Mutating an antibody Fv against a streptococcal Ltp-like protein

The target was a putative host cell surface-exposed lipoprotein with an Ltp-like helix-turn-helix region, from an unclassified Streptococcus.

Target sequence, possibly a single domain: MLIFEGFNSDTAQYAINHLQADYKANALAKARDYRKYSNLSKTQIYDWLTSPSIDKFTKEEANYAIQHLGD

Starting antibody: VH: EVQLQESGPSLVKPSQTLSLTCSVTGVSVTSIGLNWIRKFPGNKFEYMGYISDSGSADYNPSLKSRISFTRDTSKNQFYLKLNSVTTEDTATYYCAIFLGGIWGAGTTVTVSS VL: DVVMTQSPVSLPVSLGDQASISCRSSQSLLDSNGGTWLHWFLQKPGQSPKLLIYKVSNRFSGVPDRFSGSGSGTDFTFKISRVEAEDLGVYFCFQETHWPDTFGGGTKLEIK

The two are predicted to dock like this:
Amino acid sequence: MLIFEGFNSDTAQYAINHLQADYKANALAKARDYRKYSNLSKTQIYDWLTSPSIDKFTKEEANYAIQHLGD
Amino acid sequence: EVQLQESGPSLVKPSQTLSLTCSVTGVSVTSIGLNWIRKFPGNKFEYMGYISDSGSADYNPSLKSRISFTRDTSKNQFYLKLNSVTTEDTATYYCAIFLGGIWGAGTTVTVSS
Amino acid sequence: DVVMTQSPVSLPVSLGDQASISCRSSQSLLDSNGGTWLHWFLQKPGQSPKLLIYKVSNRFSGVPDRFSGSGSGTDFTFKISRVEAEDLGVYFCFQETHWPDTFGGGTKLEIK
């Protein structure tokens, strides 16, 4: 938790929002790599991103990646 | 075109360390994670573990005290080290990416006196 | 570790036959998000393994529609609707729901 002595709730929320954006950006970057280096469909890329032993992205992060991947 | 090729010794003596290389072409090792898998005589596969695109590694607990994965981003290679080998480590060793969508050709290692 | 049990160990068939392979896991392969991470690979003689079916029933790119998978929980089936000579080799189920990932013991498809 980023809320402790020396921080306020606005500063903590800003840090949390940036971490969430970083994870989504990482998922999107990975999705672009899969499309670039393989013939995976968007459904397959979603499955690869959410693999429990490999990429382990959350459903939210993988959905973000698929929504922003483009055609 | 993405390709993987395993290399290393074909014969290793018991108690020695097995060192294998997976050479990658067509993609940077910083953009992919790599699986190590081996196939024993008799058609038995063992998943050995995974090294991520950030370089962090997850090992099969059965091997954790003996195994390590590393990589060299300038040579675009992944490495496997397996310490204190016995004849039970005789196998064909594979590297694979994309959830097993691309495999190397495999390299056969015999552990014998 | 999750034990994956395949049957039969050897499956002799004639060309054009339907083939069916069973895979059973010692634990449910359903994860907390509703995914079931059971995959099927084929290793043909002298070749590296290749992915055929992922997440129970999804054919990987380029895999003919005569190959199919089904099942849930702990019981899974792989089928070939009409066996062709090029289908011979050893078929493996593989789970990644539970670390460490584990393979089944293999089913050798042989043409009579």
């Amino acid at each position: 938790m980023l809320i402790f002595e020396g921080f306020n709730s606005d500063t903590a929320q800003y840090a949390i929002n940036h971490l969430q954006a970083d994870y989504k950006a990482n998922a999107l970057a990975k999705a672009r790599d899969y499309r670039k280096y393989s013939n995976l469909s968007k459904t397959q890329i979603y499955d690869w991103l959410t693999s429990p032993s490999i990429d382990k992205f959350t459903k939210e992060e993988a959905n973000y990646a698929i929504q922003h991947l483009g055609d | 075109e993405v390709q993987l090729q395993e290399s290393g010794p074909s014969l290793v003596k018991p108690s020695q360390t097995l060192s294998l290389t997976c050479s990658v072409t067509g993609v940077s090792v910083t953009s992919i994670g790599l699986n190590w898998i081996r196939k024993f005589p008799g058609n038995k596969f063992e998943y050995m573990g995974y090294i991520s695109d950030s370089g962090s590694a997850d090992y099969n607990p059965s091997l954790k005290s003996r195994i390590s994965f590393t990589r060299d981003t300038s040579k675009n290679q992944f490495y496997l080290k397996l310490n204190s080998v016995t004849t039970e480590d005789t196998a064909t060793y594979y590297c694979a990416i994309f959830l097993g969508g691309i495999w190397g050709a495999g390299t056969t290692v015999t552990v014998s006196s | 570790d999750v034990v994956m049990t395949q049957s039969p160990v050897s499956l002799p068939v004639s060309l054009g036959d339907q083939a069916s392979i069973s895979c059973r896991s010692s634990q449910s392969l359903l994860d907390s998000n509703g995914g079931t991470w059971l995959h099927w690979f084929l290793q043909k003689p002298g070749q590296s393994p290749k992915l055929l079916i992922y997440k129970v029933s999804n054919r990987f790119s380029g895999v003919p529609d005569r190959f199919s998978g089904s099942g849930s929980g702990t019981d899974f089936t792989f089928k070939i609707s009409r066996v062709e000579a090029e289908d011979l080799g050893v078929y493996f189920c593989f789970q990644e729901t539970h670390w460490p990932d584990t393979f089944g013991g293999g089913t050798k498809l042989e043409i009579k």

Antibody residues are marked HC (heavy chain) or LC (light chain), and unmarked residues belong to the target. Numbering is sequential along each chain.

The site offered aromatic Tyr34, Tyr37 and Trp48 on helices, a loop including Ser51, Pro52, Ser53 and Ile54, and charged residues such as Lys30, Asp47 and Lys56. Each candidate was made from the best design so far, the template, and compared with it. All structures and binding effects came from computation rather than experiment.

The first candidate combined HC isoleucine 32 to leucine, HC leucine 99 to proline and LC serine 61 to tyrosine, for a predicted gain. HC Leu32 reached Tyr37, while HC Pro99 kept Trp48 and exchanged Ile54 for Tyr34. LC Tyr61 gave up a hydrogen bond to Gln44. New packing against the target's tyrosines may have helped, though no mutation could be credited alone. This became the template.

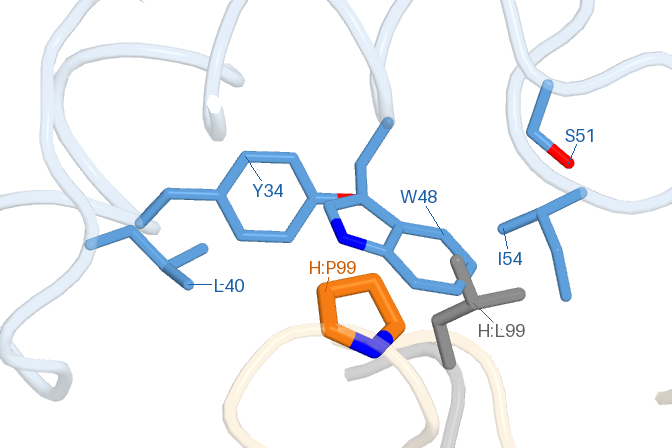
HC leucine 99 (gray) to proline (orange), with target Tyr34, Trp48 and Ile54 in blue. Here and below, any dashes link polar atoms that lie close in one sampled model; some don't hold up in repeat predictions, and the text doesn't count them.

HC glycine 100 to leucine was predicted to be helpful. Glycine had only grazed Ser38 and Leu40, whereas leucine rested against Tyr37 and Ser38, probably filling empty space. Nearby, HC Leu32 moved from Tyr37 to Tyr34, and HC Pro99 picked up Ile54. The mutation was kept.

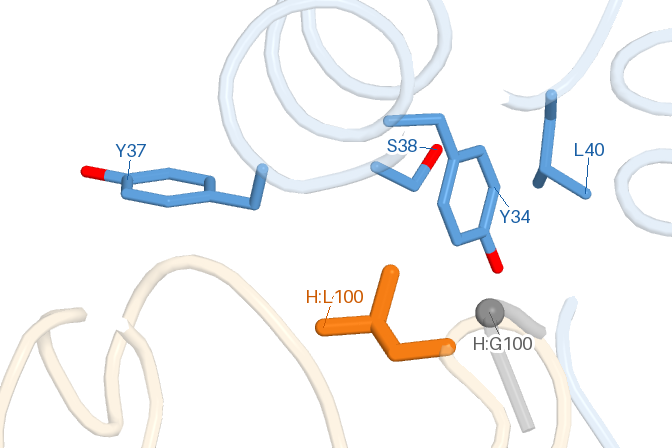
HC glycine 100 to leucine, beside target Tyr37, Ser38 and Leu40.

Together, HC aspartate 58 to leucine, HC phenylalanine 98 to asparagine and LC tyrosine 61 to threonine gave a large predicted loss. HC Leu58 could not keep the salt bridge to Lys56, and HC Asn98 left Trp48 and Ile54 for Tyr34 and Ser38. LC Thr61 traded packing on Asn39 and Leu40 for a hydrogen bond to Gln44. The new polar contacts apparently could not compensate, and the template stayed.

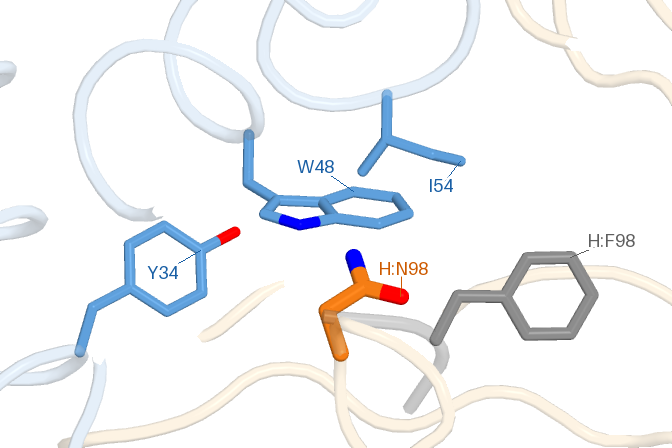
HC phenylalanine 98 to asparagine, with target Tyr34, Trp48 and Ile54.

A candidate with HC leucine 32 to isoleucine, HC phenylalanine 98 to tyrosine and HC proline 99 to leucine was expected to be a much weaker binder. The replaced residues had covered Tyr34, Trp48 and Ile54. This candidate could not be placed reliably on the target, so its contacts offered no explanation.

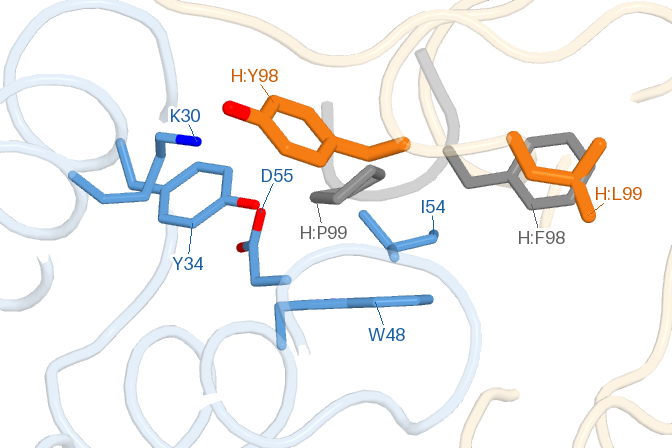
HC phenylalanine 98 to tyrosine and proline 99 to leucine, overlaid on the template's pose near target Tyr34, Trp48 and Ile54.

HC serine 31 to proline with HC leucine 32 to tyrosine was predicted to be very harmful. HC Pro31 gained contacts with Lys30, Asp33 and Tyr37, and HC Tyr32 still met Tyr34. However, HC Val2 and HC Leu100 lost Tyr37, and HC Pro99 lost Ile54, suggesting that the pair disturbed its neighbors' packing.

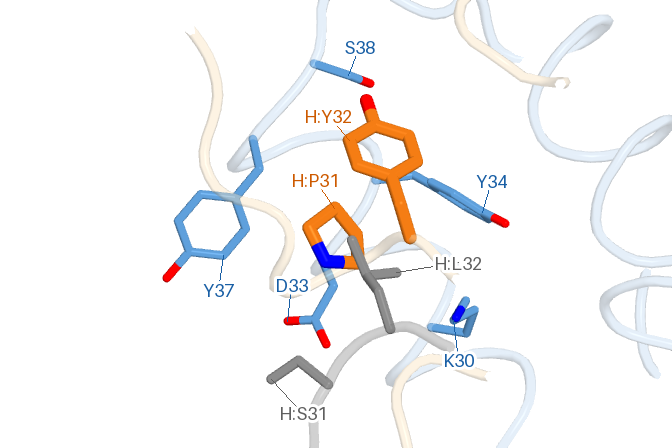
HC serine 31 to proline and leucine 32 to tyrosine, near target Asp33, Tyr34 and Tyr37.

Combining HC leucine 100 to threonine, LC tryptophan 37 to phenylalanine and LC tyrosine 61 to serine produced a predicted loss. Each smaller side chain covered less: HC Thr100 lost Tyr37, LC Phe37 lost Asp47, and LC Ser61 lost Asn39 and Leu40. Any of these could have contributed.

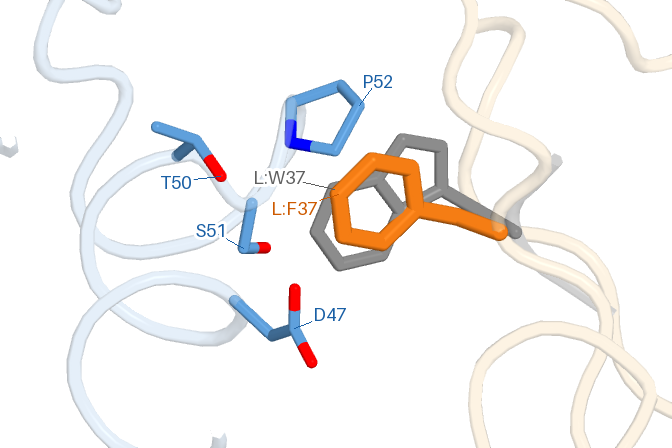
LC tryptophan 37 to phenylalanine, with target Asp47, Thr50, Ser51 and Pro52.

HC tyrosine 50 to phenylalanine, LC tyrosine 54 to serine and LC tyrosine 61 to asparagine left predicted binding about level. HC Phe50 retained Ile54, while LC Ser54 gave up Gln44, Asp47 and Trp48. LC Asn61 replaced packing with hydrogen bonds to Gln44 and the Asn39 backbone, perhaps offsetting that. None was carried forward.

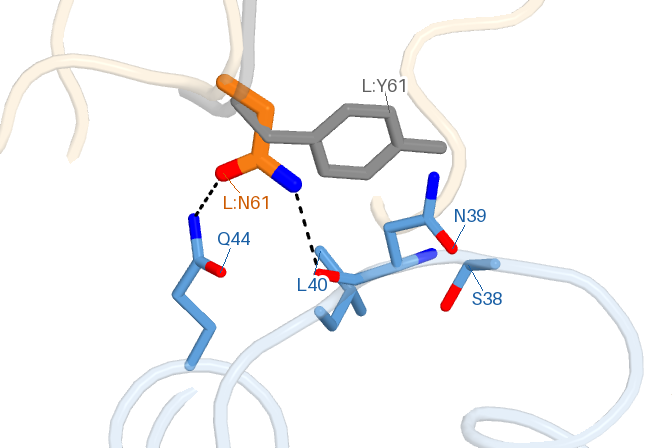
LC tyrosine 61 to asparagine, near target Asn39, Leu40 and Gln44.

Alone, HC tyrosine 50 to phenylalanine was predicted to be harmless. Both rings lay against Ile54, so the hydroxyl seemed dispensable. The template kept tyrosine.

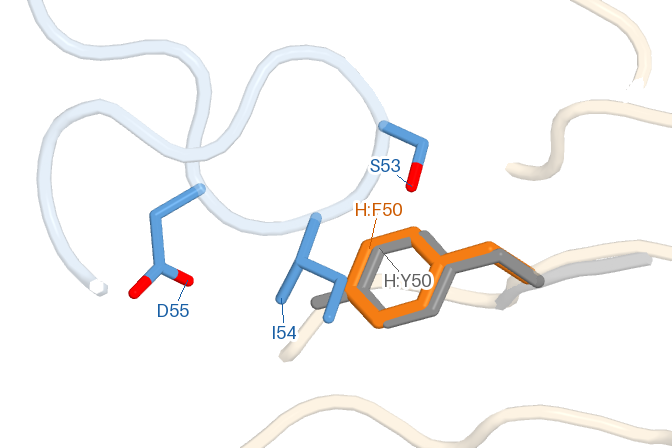
HC tyrosine 50 to phenylalanine, beside target Ile54.

LC glutamate 96 to isoleucine caused a large predicted loss. Glutamate had touched Pro52 and hydrogen-bonded to Ser51 and to both the side chain and backbone of Ser53. Isoleucine, whose side chain cannot form such bonds, leaned on Trp48 instead. This loop apparently needed a polar partner here.

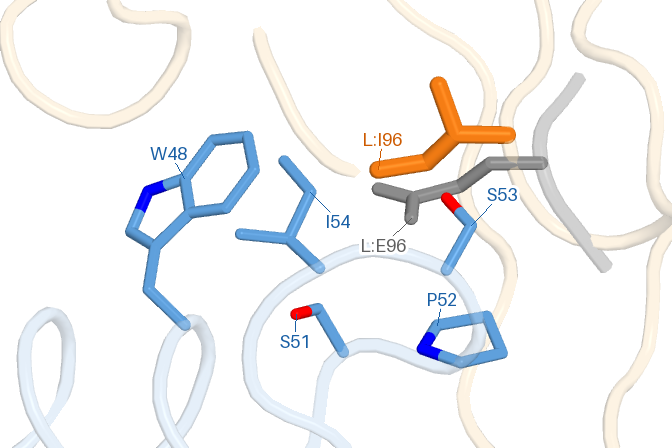
LC glutamate 96 to isoleucine, with target Trp48, Ser51, Pro52 and Ser53.

With HC tyrosine 50 to histidine, LC phenylalanine 60 to proline and LC aspartate 101 to asparagine, the antibody was expected to be a weaker binder. HC His50 kept Ile54 and LC Asn101 still bonded to Ser53, but LC Pro60 no longer reached Leu40. Neighboring contacts with Trp48 and Ile54 also disappeared, making thinner hydrophobic packing a plausible cause.

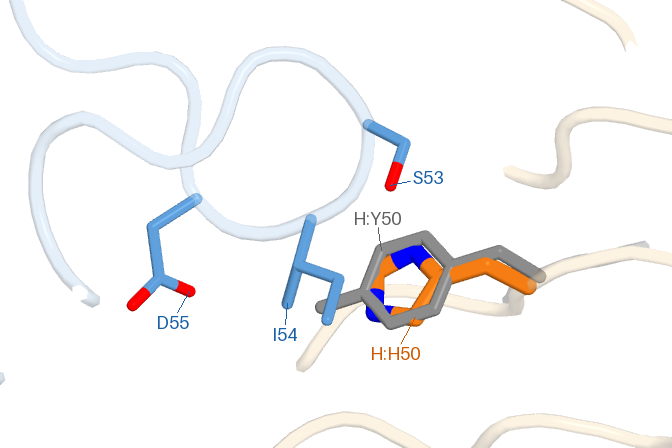
HC tyrosine 50 to histidine, near target Ser53, Ile54 and Asp55.

HC serine 31 to arginine plus HC leucine 100 to aspartate was predicted to be harmful. HC Arg31 added contacts, including a salt bridge to Asp33. HC Asp100 hydrogen-bonded to Ser38 but left Tyr37, and other packing on Tyr34, Tyr37 and Ile54 fell away. A carboxylate, which is costly to remove from water, may have suited this aromatic patch poorly.

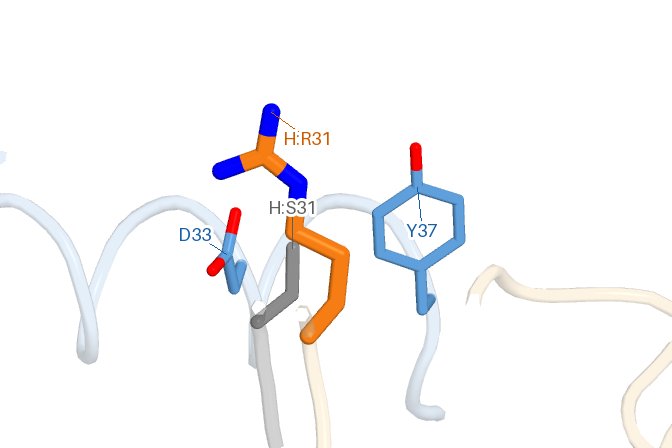
HC serine 31 to arginine, beside target Asp33 and Tyr37.

LC threonine 97 to leucine was predicted to be neutral. Leucine made fuller contact with Pro52, but LC Trp37 lost Asp47, possibly cancelling the benefit. It was not kept.

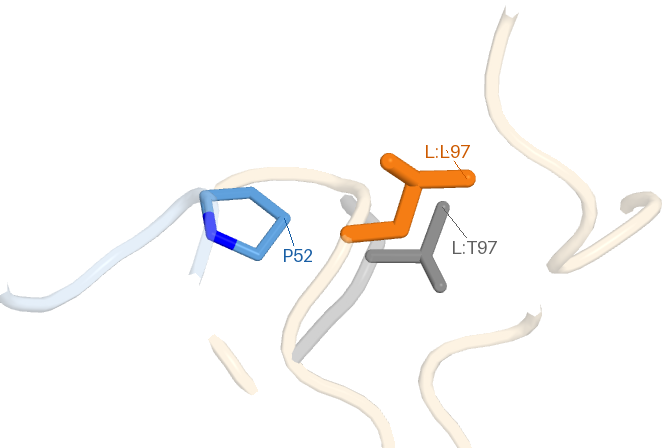
LC threonine 97 to leucine, next to target Pro52.

HC aspartate 53 to glutamine, LC tyrosine 54 to aspartate and LC tyrosine 61 to methionine brought a large predicted loss. HC Gln53 forfeited the salt bridge to Lys30, LC Asp54 put a negative charge near Asp47, and LC Met61 only brushed Asn39 and Leu40. The antibody shifted on the target. Since serine had been tolerated at LC position 54, charge repulsion seemed a likelier problem there than the missing ring.

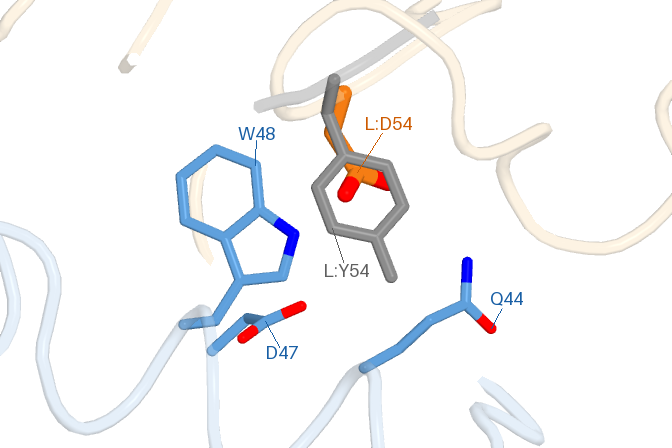
LC tyrosine 54 to aspartate, with target Gln44, Asp47 and Trp48.

The candidate pairing HC leucine 32 to phenylalanine with LC tyrosine 54 to serine was expected to be a stronger binder. Where leucine had met only Tyr34, HC Phe32 spanned Lys30, Asp33, Tyr34 and Tyr37. LC Ser54 shed the tyrosine's packing and its hydrogen bond to Asp47. The phenylalanine's broad contact was the likelier source of the gain, although it was not tested alone. Both mutations entered the template.

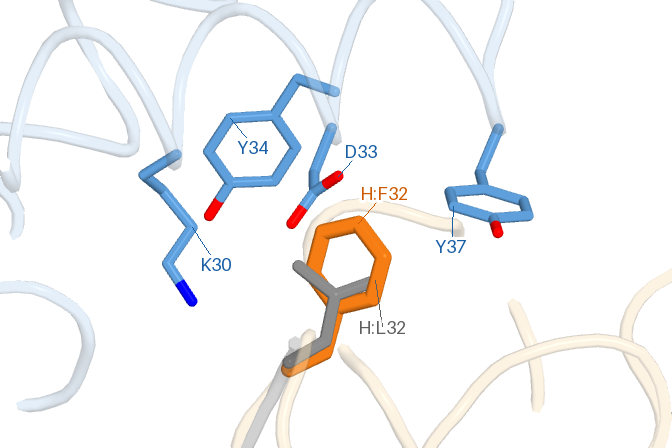
HC leucine 32 to phenylalanine, with target Lys30, Asp33, Tyr34 and Tyr37.

HC proline 99 to threonine with HC leucine 100 to phenylalanine gave a predicted loss. Both positions kept their partners and HC Phe100 added Ser38, but adjacent HC Phe98 lost Trp48. Removing proline's rigidity or adding bulk may have altered the loop's fit.

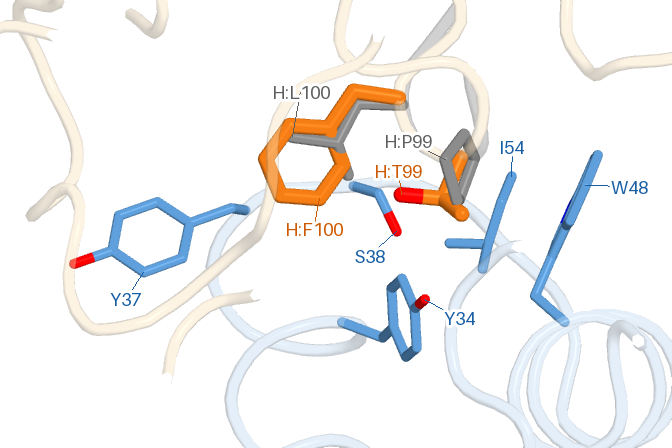
HC proline 99 to threonine and leucine 100 to phenylalanine, near target Tyr34, Tyr37 and Trp48.

By itself, HC serine 31 to arginine made little predicted difference. It preserved a backbone hydrogen bond to Lys30 and added a salt bridge to Asp33, but was not adopted. This pointed to HC Asp100 as the trouble in the earlier pairing, though the template had since changed.

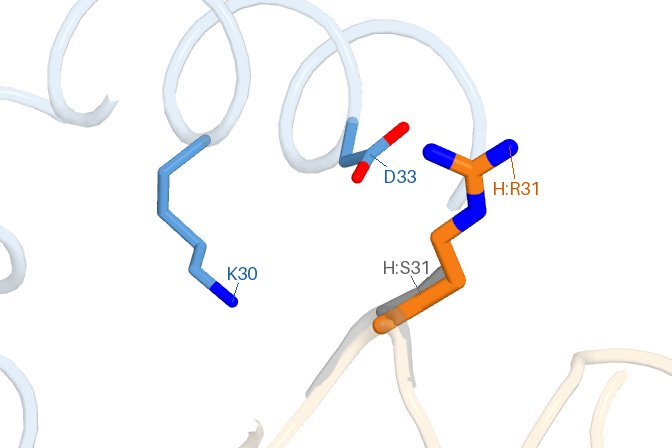
HC serine 31 to arginine, beside target Lys30 and Asp33.

HC serine 31 to isoleucine and LC arginine 59 to lysine were predicted to be harmless together. Their respective backbone hydrogen bonds to Lys30 and Gln44 survived the side-chain swaps. HC Ile31 gained Asp33 and Tyr37 while HC Val2 lost Tyr37, perhaps an even trade. The template was unchanged.

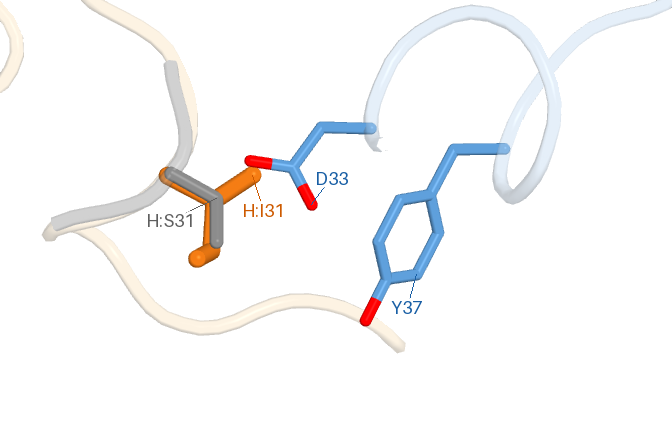
HC serine 31 to isoleucine, near target Asp33 and Tyr37.

HC glycine 26 to aspartate with HC tyrosine 50 to lysine was predicted to be harmful. HC Asp26, like glycine, scarcely reached Tyr37. HC Lys50 left Ile54 for Ser53 and brought a positive charge close to Lys56, while LC Glu96 and LC Trp99 lost packing on that loop. Repulsion and lost packing were both plausible causes.

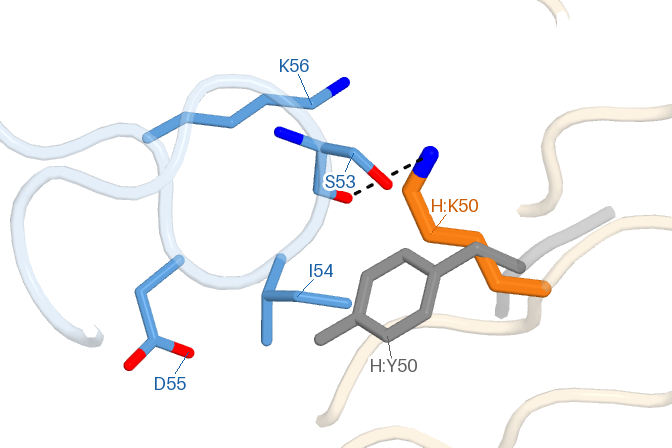
HC tyrosine 50 to lysine, with target Ser53, Ile54 and Lys56.

The best design carried HC Phe32, HC Pro99, HC Leu100, LC Ser54 and LC Tyr61, and was expected to be a much stronger binder than the starting antibody.

Final sequence: VH: EVQLQESGPSLVKPSQTLSLTCSVTGVSVTSFGLNWIRKFPGNKFEYMGYISDSGSADYNPSLKSRISFTRDTSKNQFYLKLNSVTTEDTATYYCAIFPLGIWGAGTTVTVSS VL: DVVMTQSPVSLPVSLGDQASISCRSSQSLLDSNGGTWLHWFLQKPGQSPKLLISKVSNRFYGVPDRFSGSGSGTDFTFKISRVEAEDLGVYFCFQETHWPDTFGGGTKLEIK

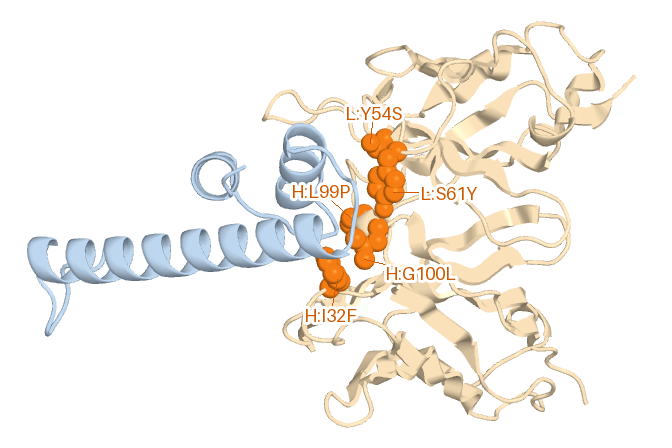
The final complex, with the target pale blue, the antibody pale orange and the mutated side chains as orange spheres.

Overall, the predictions favored hydrophobic coverage of Tyr34, Tyr37, Trp48 and Ile54, supplied by HC Phe32, HC Phe98, HC Pro99 and HC Leu100. They also favored a hydrogen-bond acceptor, LC Glu96, facing Ser51 and Ser53. Single mutations supported HC Leu100 and LC Glu96 most directly. Evidence from combinations supported keeping HC Asp53 and HC Asp58 opposite Lys30 and Lys56, along with the rings of LC Trp37 and LC Phe60.

HC position 50 accepted tyrosine or phenylalanine, and HC position 31 and LC positions 59 and 97 tolerated some change without predicted benefit. The predictions argued against placing like charges near Asp47 or Lys56, putting small polar residues at HC positions 98 and 100, or adding contacts at the expense of neighboring packing on the aromatic patch.